# Mutating a minibinder against a putative 2',5' RNA ligase family protein

Target, a putative 2',5' RNA ligase family protein from Acaryochloris (possibly a single domain of it): MDRYFLALLPPEDIQEEVCCIQQKFAEQYQSCKALNSPPHITLQPPFDWPPDASTAHPPITALIQGLTAWAHSLQPWPVQLSGFNVFEPRVIYIHVQPTPALLALQTQLQHYCATVWDIRDTRLQSRSFIPHMTVAFRDLTRANFYASWPHFQDRPFEHHFIASCLTLLKHNGQRWETFSQAIFGA

Starting minibinder, 67 residues: MKITEIKAINDGYHYTVFLKDENGKIYVIKAVRDDEDEFLPWPDEDYTEEQLEHLVQSFEAFADAQQ

Predicted starting complex, target first:
């Protein structure tokens, strides 16, 4: 099974700034796992897709074509990044403003994925969507969470950008890589 | 212990999980769900390492079955 997820990626200049923060976590706190993907805001968590040999399952190119058509019916929307927050005591992230448009985008995408492609959040599906851009997780120990968080809690980080495309990422066995992008309408 | 009932409360990424065994004993664990859908449990001094591992595995199996 191949693994994919769907996300919004910030522009390259913001990605570079976030990667610098993630690199500092790797160097100072031995938390490297955030570097295994480009900086992103997850909209659809990871899901499995059979390799192309399955006669009973659509190929990944069918999903890509469907996502392209679906995204074209939507509009680009501003995304605001504002400071840092946590899922205590294991995750530190850049706060993403949960605007009505962003929440609606995520809801619409999840509904489209579920109804058209049978892609579901299979683990306790009624969970709330909290948009975020992770800078440290998974291999962030509790000790290093508490050592690092005070340095970020009041640290300014302010950016906004126009989300112009939906990105499909694929796991290559080691890290997540951009696999395709579906441009929103306009 | 054999876990017969599980209930979870979540806010997307934080989970408080209540597990009940065959004798009606209640166990409580806390976890954070990461971006790769793994549950990262908190250490809990009230449980042995073996008990915590079993409780977490029971919850993960429950979460997988909720499709």
């Amino acid at each position: 099974m191949d693994r994919y997820f769907l996300a919004l990626l910030p522009p390259e200049d913001i990605q570079e700034e976030v990667c610098c923060i993630q690199q500092k976590f790797a160097e100072q706190y031995q938390s490297c796992k955030a570097l295994n993907s480009p900086p992103h805001i997850t909209l659809q968590p990871p899901f499995d897709w059979p390799p192309d040999a399955s006669t009973a399952h659509p190929p990944i190119t069918a999903l890509i074509q469907g996502l392209t058509a679906w995204a074209h019916s939507l509009q680009p929307w501003p995304v605001q990044l504002s400071g840092f927050n946590v899922f205590e005591p294991r995750v530190i992230y850049i706060h993403v403003q949960p605007t009505p448009a962003l929440l609606a985008l995520q809801t619409q995408l999840q509904h489209y994925c579920a109804t058209v492609w049978d892609i579901r959040d299979t683990r306790l599906q009624s969970r709330s969507f909290i948009p975020h851009m992770t800078v440290a997780f998974r291999d962030l120990t509790r000790a290093n969470f508490y050592a690092s968080w005070p340095h970020f809690q009041d640290r300014p980080f302010e950016h906004h950008f126009i989300a112009s495309c939906l990105t499909l990422l694929k796991h290559n066995g080691q890290r997540w890589e951009t696999f395709s992008q579906a441009i929103f309408g306009a | 212990m054999k876990i017969t009932e599980i209930k979870a409360i979540n806010d997307g990424y934080h989970y408080t999980v209540f597990l009940k065994d065959e004798n009606g004993k209640i166990y409580v664990i806390k976890a954070v769900r990461d971006d790769e859908d793994e549950f990262l449990p908190w250490p809990d001094e009230d449980y042995t390492e073996e008990q915590l591992e079993h409780l977490v595995q029971s919850f993960e199996a429950f979460a997988d079955a909720q499709q």

The site on the target was built mostly from loops, including a long stretch from Thr122 to Ile130, together with strand residues such as Phe5, Thr42 and Phe87. It mixed hydrophobic side chains with histidines and several arginines.

All structures and outcomes here were predicted by computation, and none was measured in an experiment. Each trial made one mutation in the parent sequence, meaning the best design up to that point. The starting binder could not be placed on the target with confidence, so its residues had no assignable contacts.

## The binder's strands, loops and helix

Trial 1 made E36K, reversing the charge of a binder loop residue. Predicted binding worsened, and Glu36 stayed. The mutant had no reliable pose either, so contacts could not explain the loss.

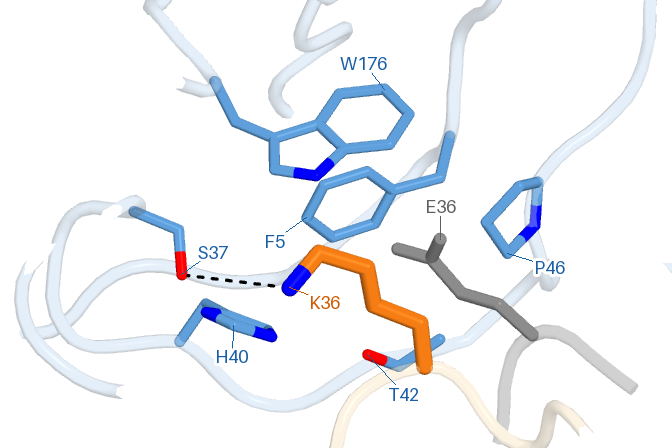
E36K, with the old binder laid onto the new pose, showing the old side chain in gray, the new one in orange, and target residues including His40, Pro46 and Trp176 in blue. In every panel, a dashed line is a polar contact in that particular model; only those that persist from model to model count as bonds in the text.

Trial 2, F39Q, exchanged an aromatic ring in the binder's fourth strand for a polar amide. Modelled association with the target was disfavored relative to the parent sequence. Losing hydrophobic surface may have mattered, although the placement remained uncertain.

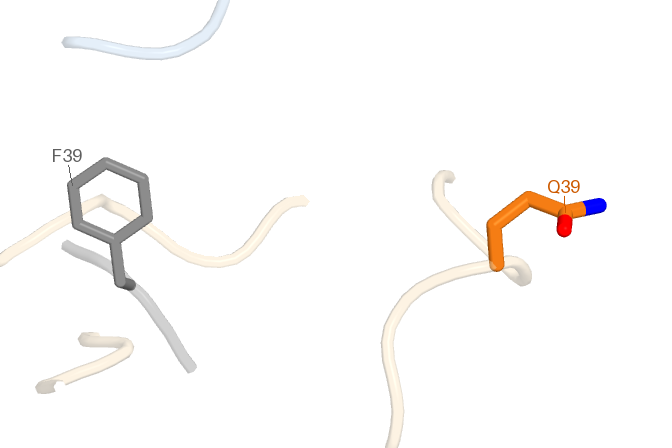
F39Q, with the old binder laid onto the new pose.

Trial 3 concerned E60L, which replaced an acidic residue of the binder's helix with a hydrophobic one. It made little difference to predicted binding and was not kept. No dependable pose emerged.

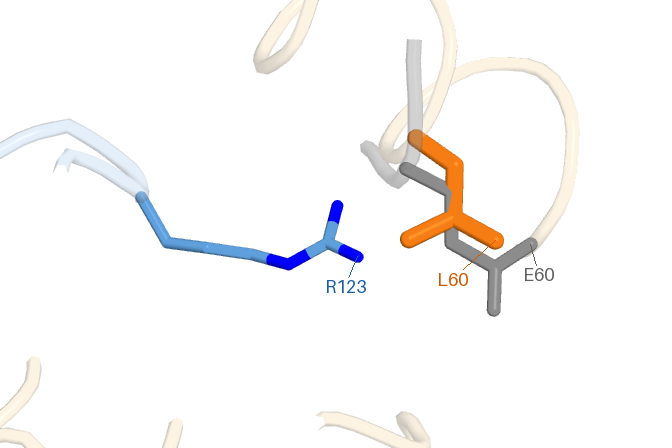
E60L, shown with target Arg123.

Trial 4 introduced D34E, lengthening an acidic side chain in the binder's third strand. Relative to the parent sequence, computed affinity was lowered. The charge was unchanged, which pointed to reach or flexibility, but there was no trustworthy structure to check this against.

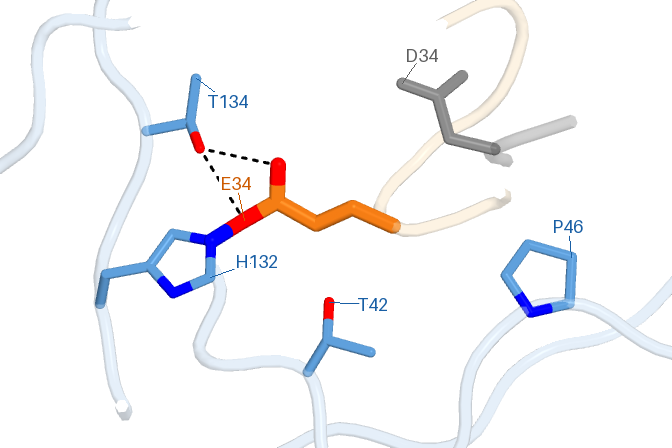
D34E, with the old binder laid onto the new pose, near target Thr42, Pro46, His132 and Thr134.

Trial 5, R33V, replaced a long, positive side chain in the same strand with a short, branched one. It left the binder's expected hold on the target about as it was, and the pose unresolved. Arg33 was retained.

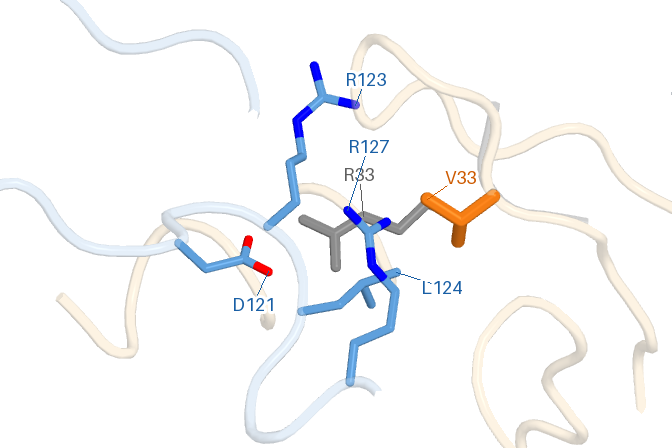
R33V, shown with target Asp121, Arg123, Leu124 and Arg127.

Trial 6 made D35V, swapping a carboxylate in a binder loop for a nonpolar group. Binding worsened in the prediction. The position may have needed polarity, though no contacts could be assigned.

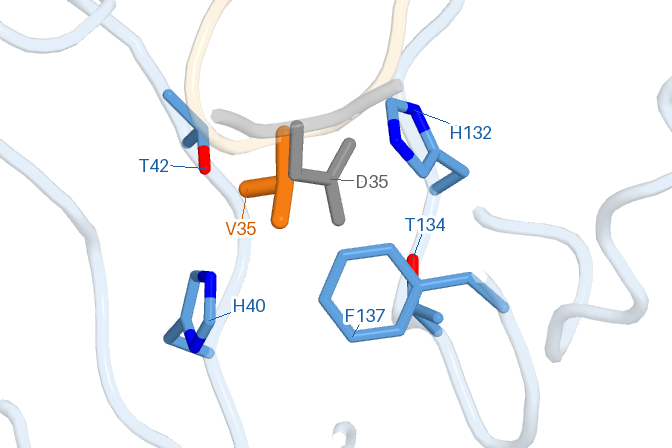
D35V, shown with target residues including His40, Thr42 and His132.

Trial 7, Y13L, removed the ring and hydroxyl of a residue in another binder loop. For this binder, predicted association was less favorable than for the parent sequence. With the placement still uncertain, the cause stayed open.

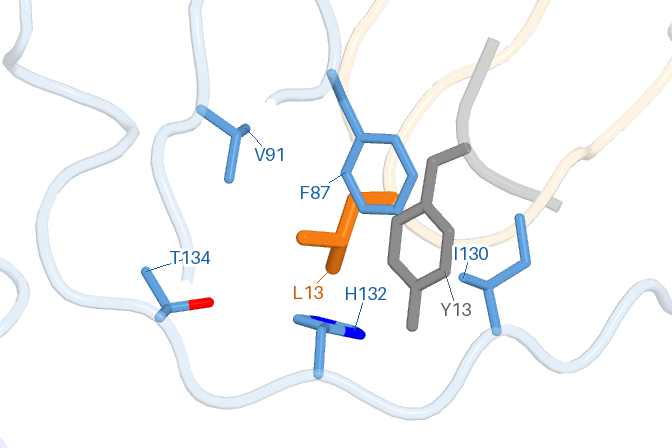
Y13L, shown with target residues including Phe87, Ile130 and His132.

Trial 8 turned to V32G, which removed a side chain from the binder's third strand. It hurt modelled binding and gave no reliable pose. Valine generally suits strands better than glycine does, so the binder's own structure may have suffered.

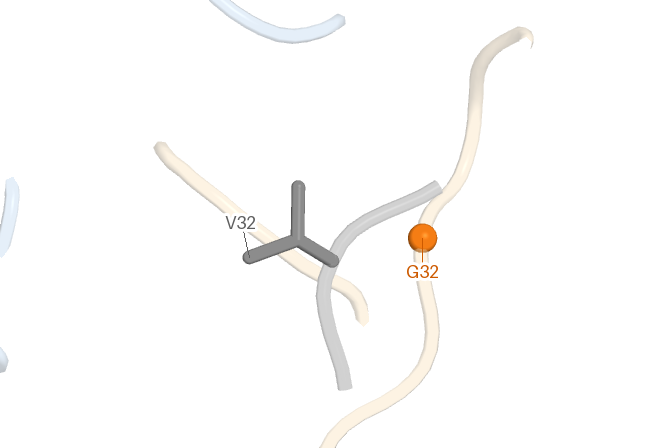
V32G, with the old binder superposed on the new pose.

Trial 9 introduced A63S, adding a hydroxyl to the binder's helix. Predicted affinity was neither appreciably raised nor lowered, and Ala63 stayed. The complex remained poorly defined.

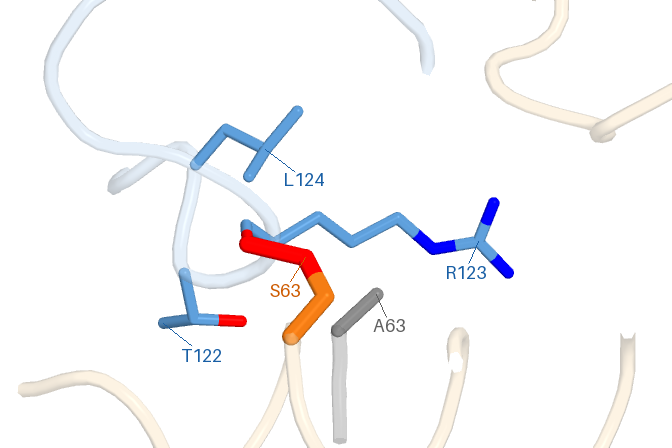
A63S, shown with target Thr122, Arg123 and Leu124.

Trial 10, F59R, put a positive charge in place of an aromatic ring in that helix. It left the computed hold on the target looser than that of the parent sequence. Lost hydrophobic packing was a possible cause, but no dependable pose supported it.

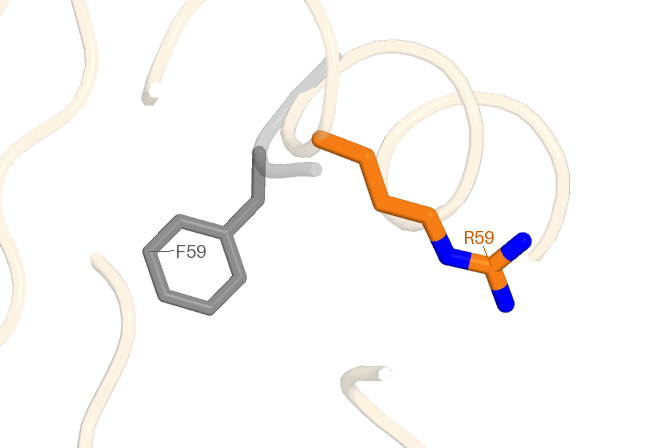
F59R, with the old binder laid onto the new pose.

Trial 11 made P43S at a binder loop proline that had no assignable contacts. Predicted binding improved greatly, and the mutant became the parent sequence. The binder now had a confident placement, in which the backbone of Ser43 formed a hydrogen bond with target Arg142. Because this contact used the backbone, the gain plausibly came from releasing proline's constraint on the loop more than from adding a hydroxyl.

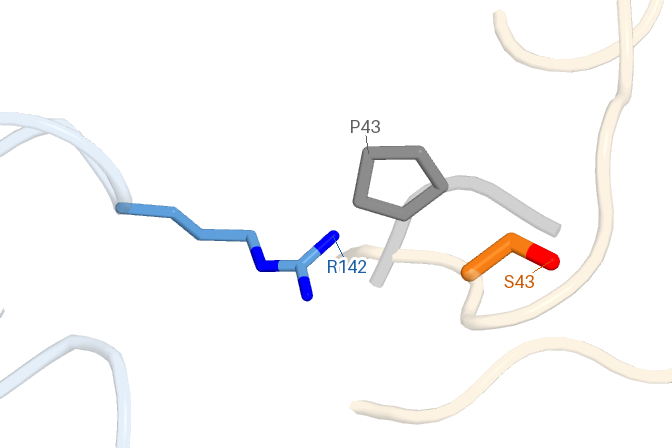
P43S, shown with target Arg142.

Trial 12, Q57K, changed a binder helix residue that made no lasting contact with the target. Modelled association was on par with the parent sequence, and the mutation was not kept. Lys57 also lacked a steady partner, which probably explained the tolerance. Elsewhere, binder Asn10 gained a hydrogen bond to the backbone of target Ser126, binder Arg33 came near the like-charged target Arg123, and binder Phe62 and Gln66 lost contact with target Leu124.

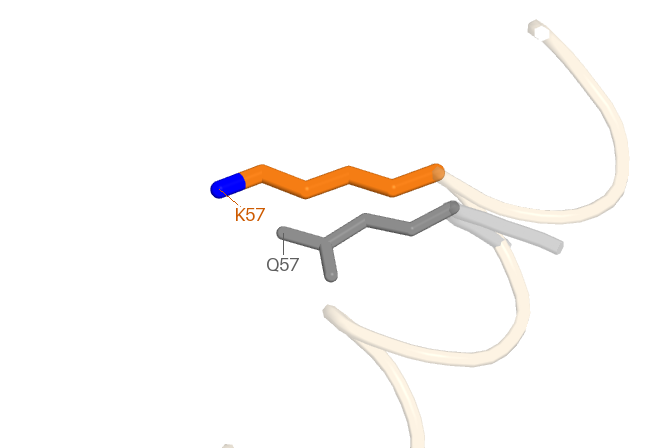
Close-up of Q57K in the binder.

## The third strand, beside target Phe87 and Arg127

Trial 13 concerned V32H, at a binder valine that rested against target Phe87. It hurt predicted binding, and Val32 stayed. His32 still met Phe87, and the backbone of binder Asp34 gained a hydrogen bond to target Arg127. However, binder Tyr13 and Asp35 lost their packing against target His132, and Asp35 lost its hydrogen bond to target Thr134. The larger, more polar ring may have shifted its neighbors.

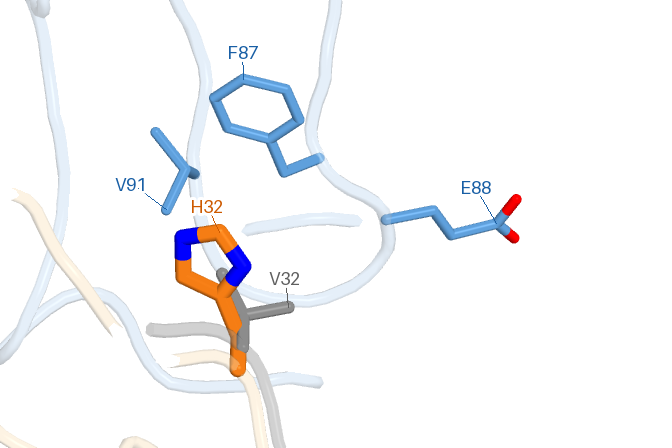
V32H, shown with target Phe87, Glu88 and Val91.

Trial 14 introduced R33Q. Binder Arg33 had lain against target Arg127, bringing positive charges close together. Computed affinity was raised, and the mutation joined P43S in the parent sequence.

Gln33 formed a hydrogen bond with Arg127. Binder Asp35 traded its contacts with target His132 for hydrogen bonds to target His40 and Thr42, and binder Tyr13 also left His132. Replacing repulsion with a polar partner was the likely benefit. R33V had removed the same charge without a gain, perhaps because valine's side chain cannot form that bond, or because that earlier binder lacked a settled pose.

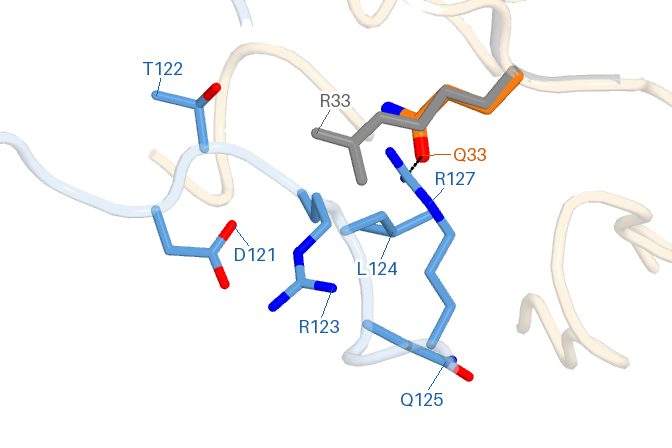
R33Q, shown with target residues including Arg123, Gln125 and Arg127.

## The binder loop near target Pro46

Trial 15 made E36K in the current parent sequence. Binder Glu36 had touched target Pro46 and Trp176, with a hydrogen bond to Trp176 and a salt bridge to target Arg138. The mutation left the predicted hold on the target far tighter, and it was carried forward.

Lys36 lay against target Phe5 and Pro46 and formed a hydrogen bond with target His40. Further hydrogen bonds appeared from binder Asn10 to target Ser126, and from binder Tyr15 and Gln33 to the target backbone at Leu124 and Arg123, respectively. Lysine's long aliphatic stem and terminal amine may have suited this spot and let the binder sit better against the long target loop. The same mutation had been unfavorable in trial 1, so its effect depended on the rest of the sequence.

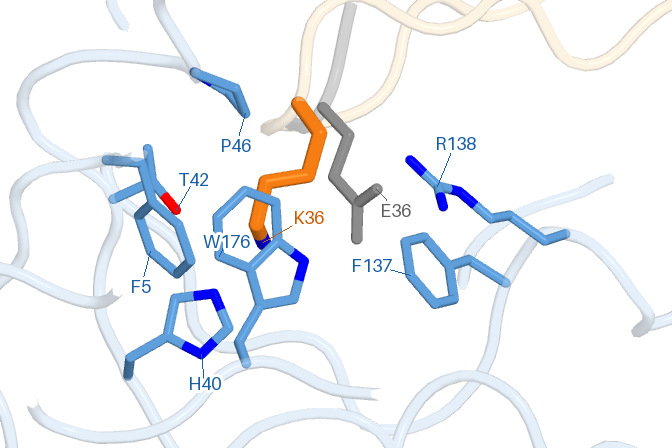
E36K, shown with target residues including Phe5, His40, Pro46, Arg138 and Trp176.

## Contacts at target Arg90, Phe87 and Leu124

Trial 16 made L40F in the binder's fourth strand, where leucine was in contact with target Arg90 and Arg138. Modelled binding worsened sharply, and Leu40 stayed. Phe40 touched the same arginines, but binder Glu38 lost its salt bridge to target Arg123 and its packing against Arg138. Binder Gln33 also lost its bond to the Arg123 backbone. The rigid ring probably needed more room and displaced nearby residues.

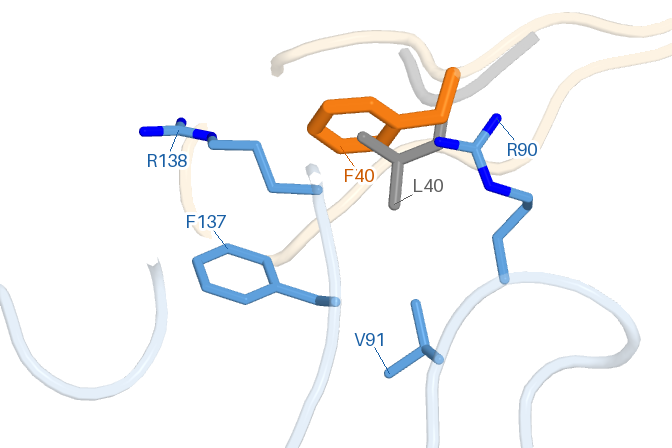
L40F, shown with target Arg90, Val91, Phe137 and Arg138.

Trial 17, V32F, placed an aromatic ring where binder valine touched target Phe87. Predicted association was strongly disfavored relative to the parent sequence, and the mutation was dropped.

Phe32 reached target Val91 as well as Phe87. Binder Asn10 and Tyr15 gained contacts with target Gln125, and binder Gln33 packed against target Arg123. Meanwhile, Asn10 lost its hydrogen bond to target Ser126, and binder Tyr13 lost both its packing against target Arg127 and its bond to the backbone of target Ile130. Together with the glycine and histidine results, this suggested that position 32 needed a compact, strand-favoring side chain.

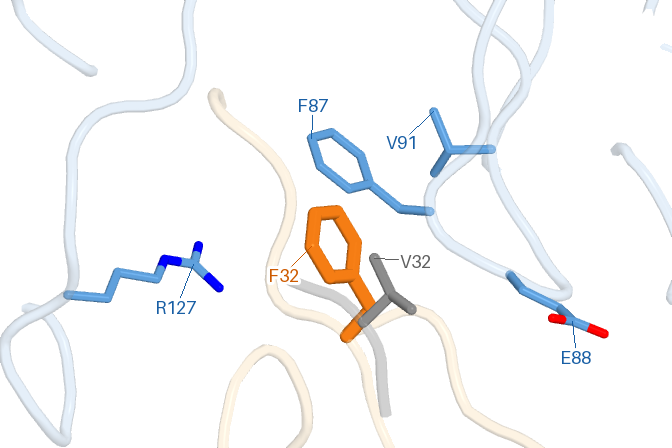
V32F, shown with target Phe87, Glu88, Val91 and Arg127.

Trial 18 turned to Y15N in the binder's second strand, where tyrosine formed a hydrogen bond with the backbone of target Leu124. It hurt computed binding badly, and Tyr15 stayed. The binder could no longer be placed reliably, so no new contacts could be read. Asparagine may have been too short to reach the target backbone, or the ring may have supported the binder's fold.

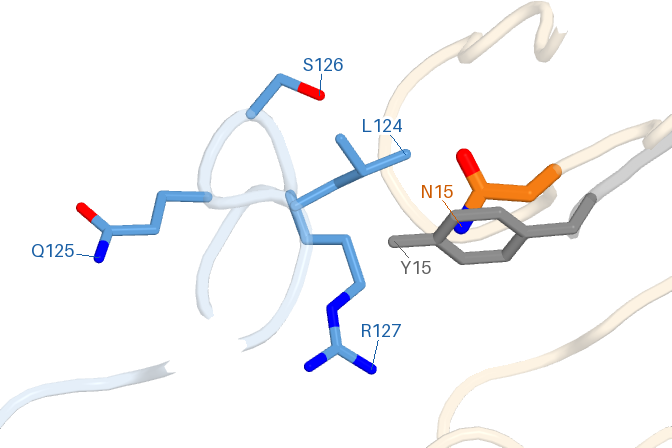
Y15N, shown with target Leu124, Gln125, Ser126 and Arg127.

## The whole interface

The best design overall carried R33Q/E36K/P43S: MKITEIKAINDGYHYTVFLKDENGKIYVIKAVQDDKDEFLPWSDEDYTEEQLEHLVQSFEAFADAQQ

It was predicted to bind far better than the starting design, and its interface was modelled with confidence.

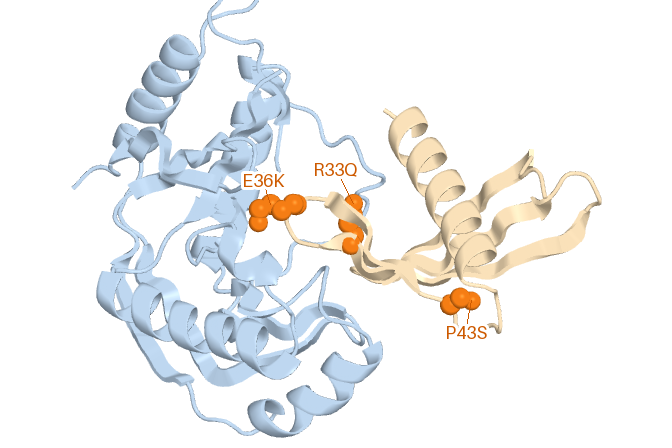
The final complex, with the target in pale blue, the binder in pale orange, and the side chains of R33Q/E36K/P43S as orange spheres.

The predictions favored a binder that met the target's arginines with acidic or neutral polar groups. Binder Asp34 paired with target Arg138, binder Asp44 with target Arg142, and binder Glu38, Glu60 and Asp64 with target Arg123, although no trial probed these residues in a settled pose. Glutamine at binder position 33 was preferred to arginine beside target Arg127. Near target His40, the favored binder loop combined Asp35 with Lys36, even at the cost of a salt bridge.

Hydrophobic contacts centered on target Phe87, met by binder Tyr13, His14 and Val32, and on target Leu124, met by binder Phe39, Phe59, Phe62 and Ala63. In the binder, the predictions favored tyrosines at 13 and 15 that reached the target backbone, a compact valine at 32, leucine at 40 and serine at 43. They argued against proline at 43, glycine or a bulky ring at 32, phenylalanine at 40 and a short amide at 15.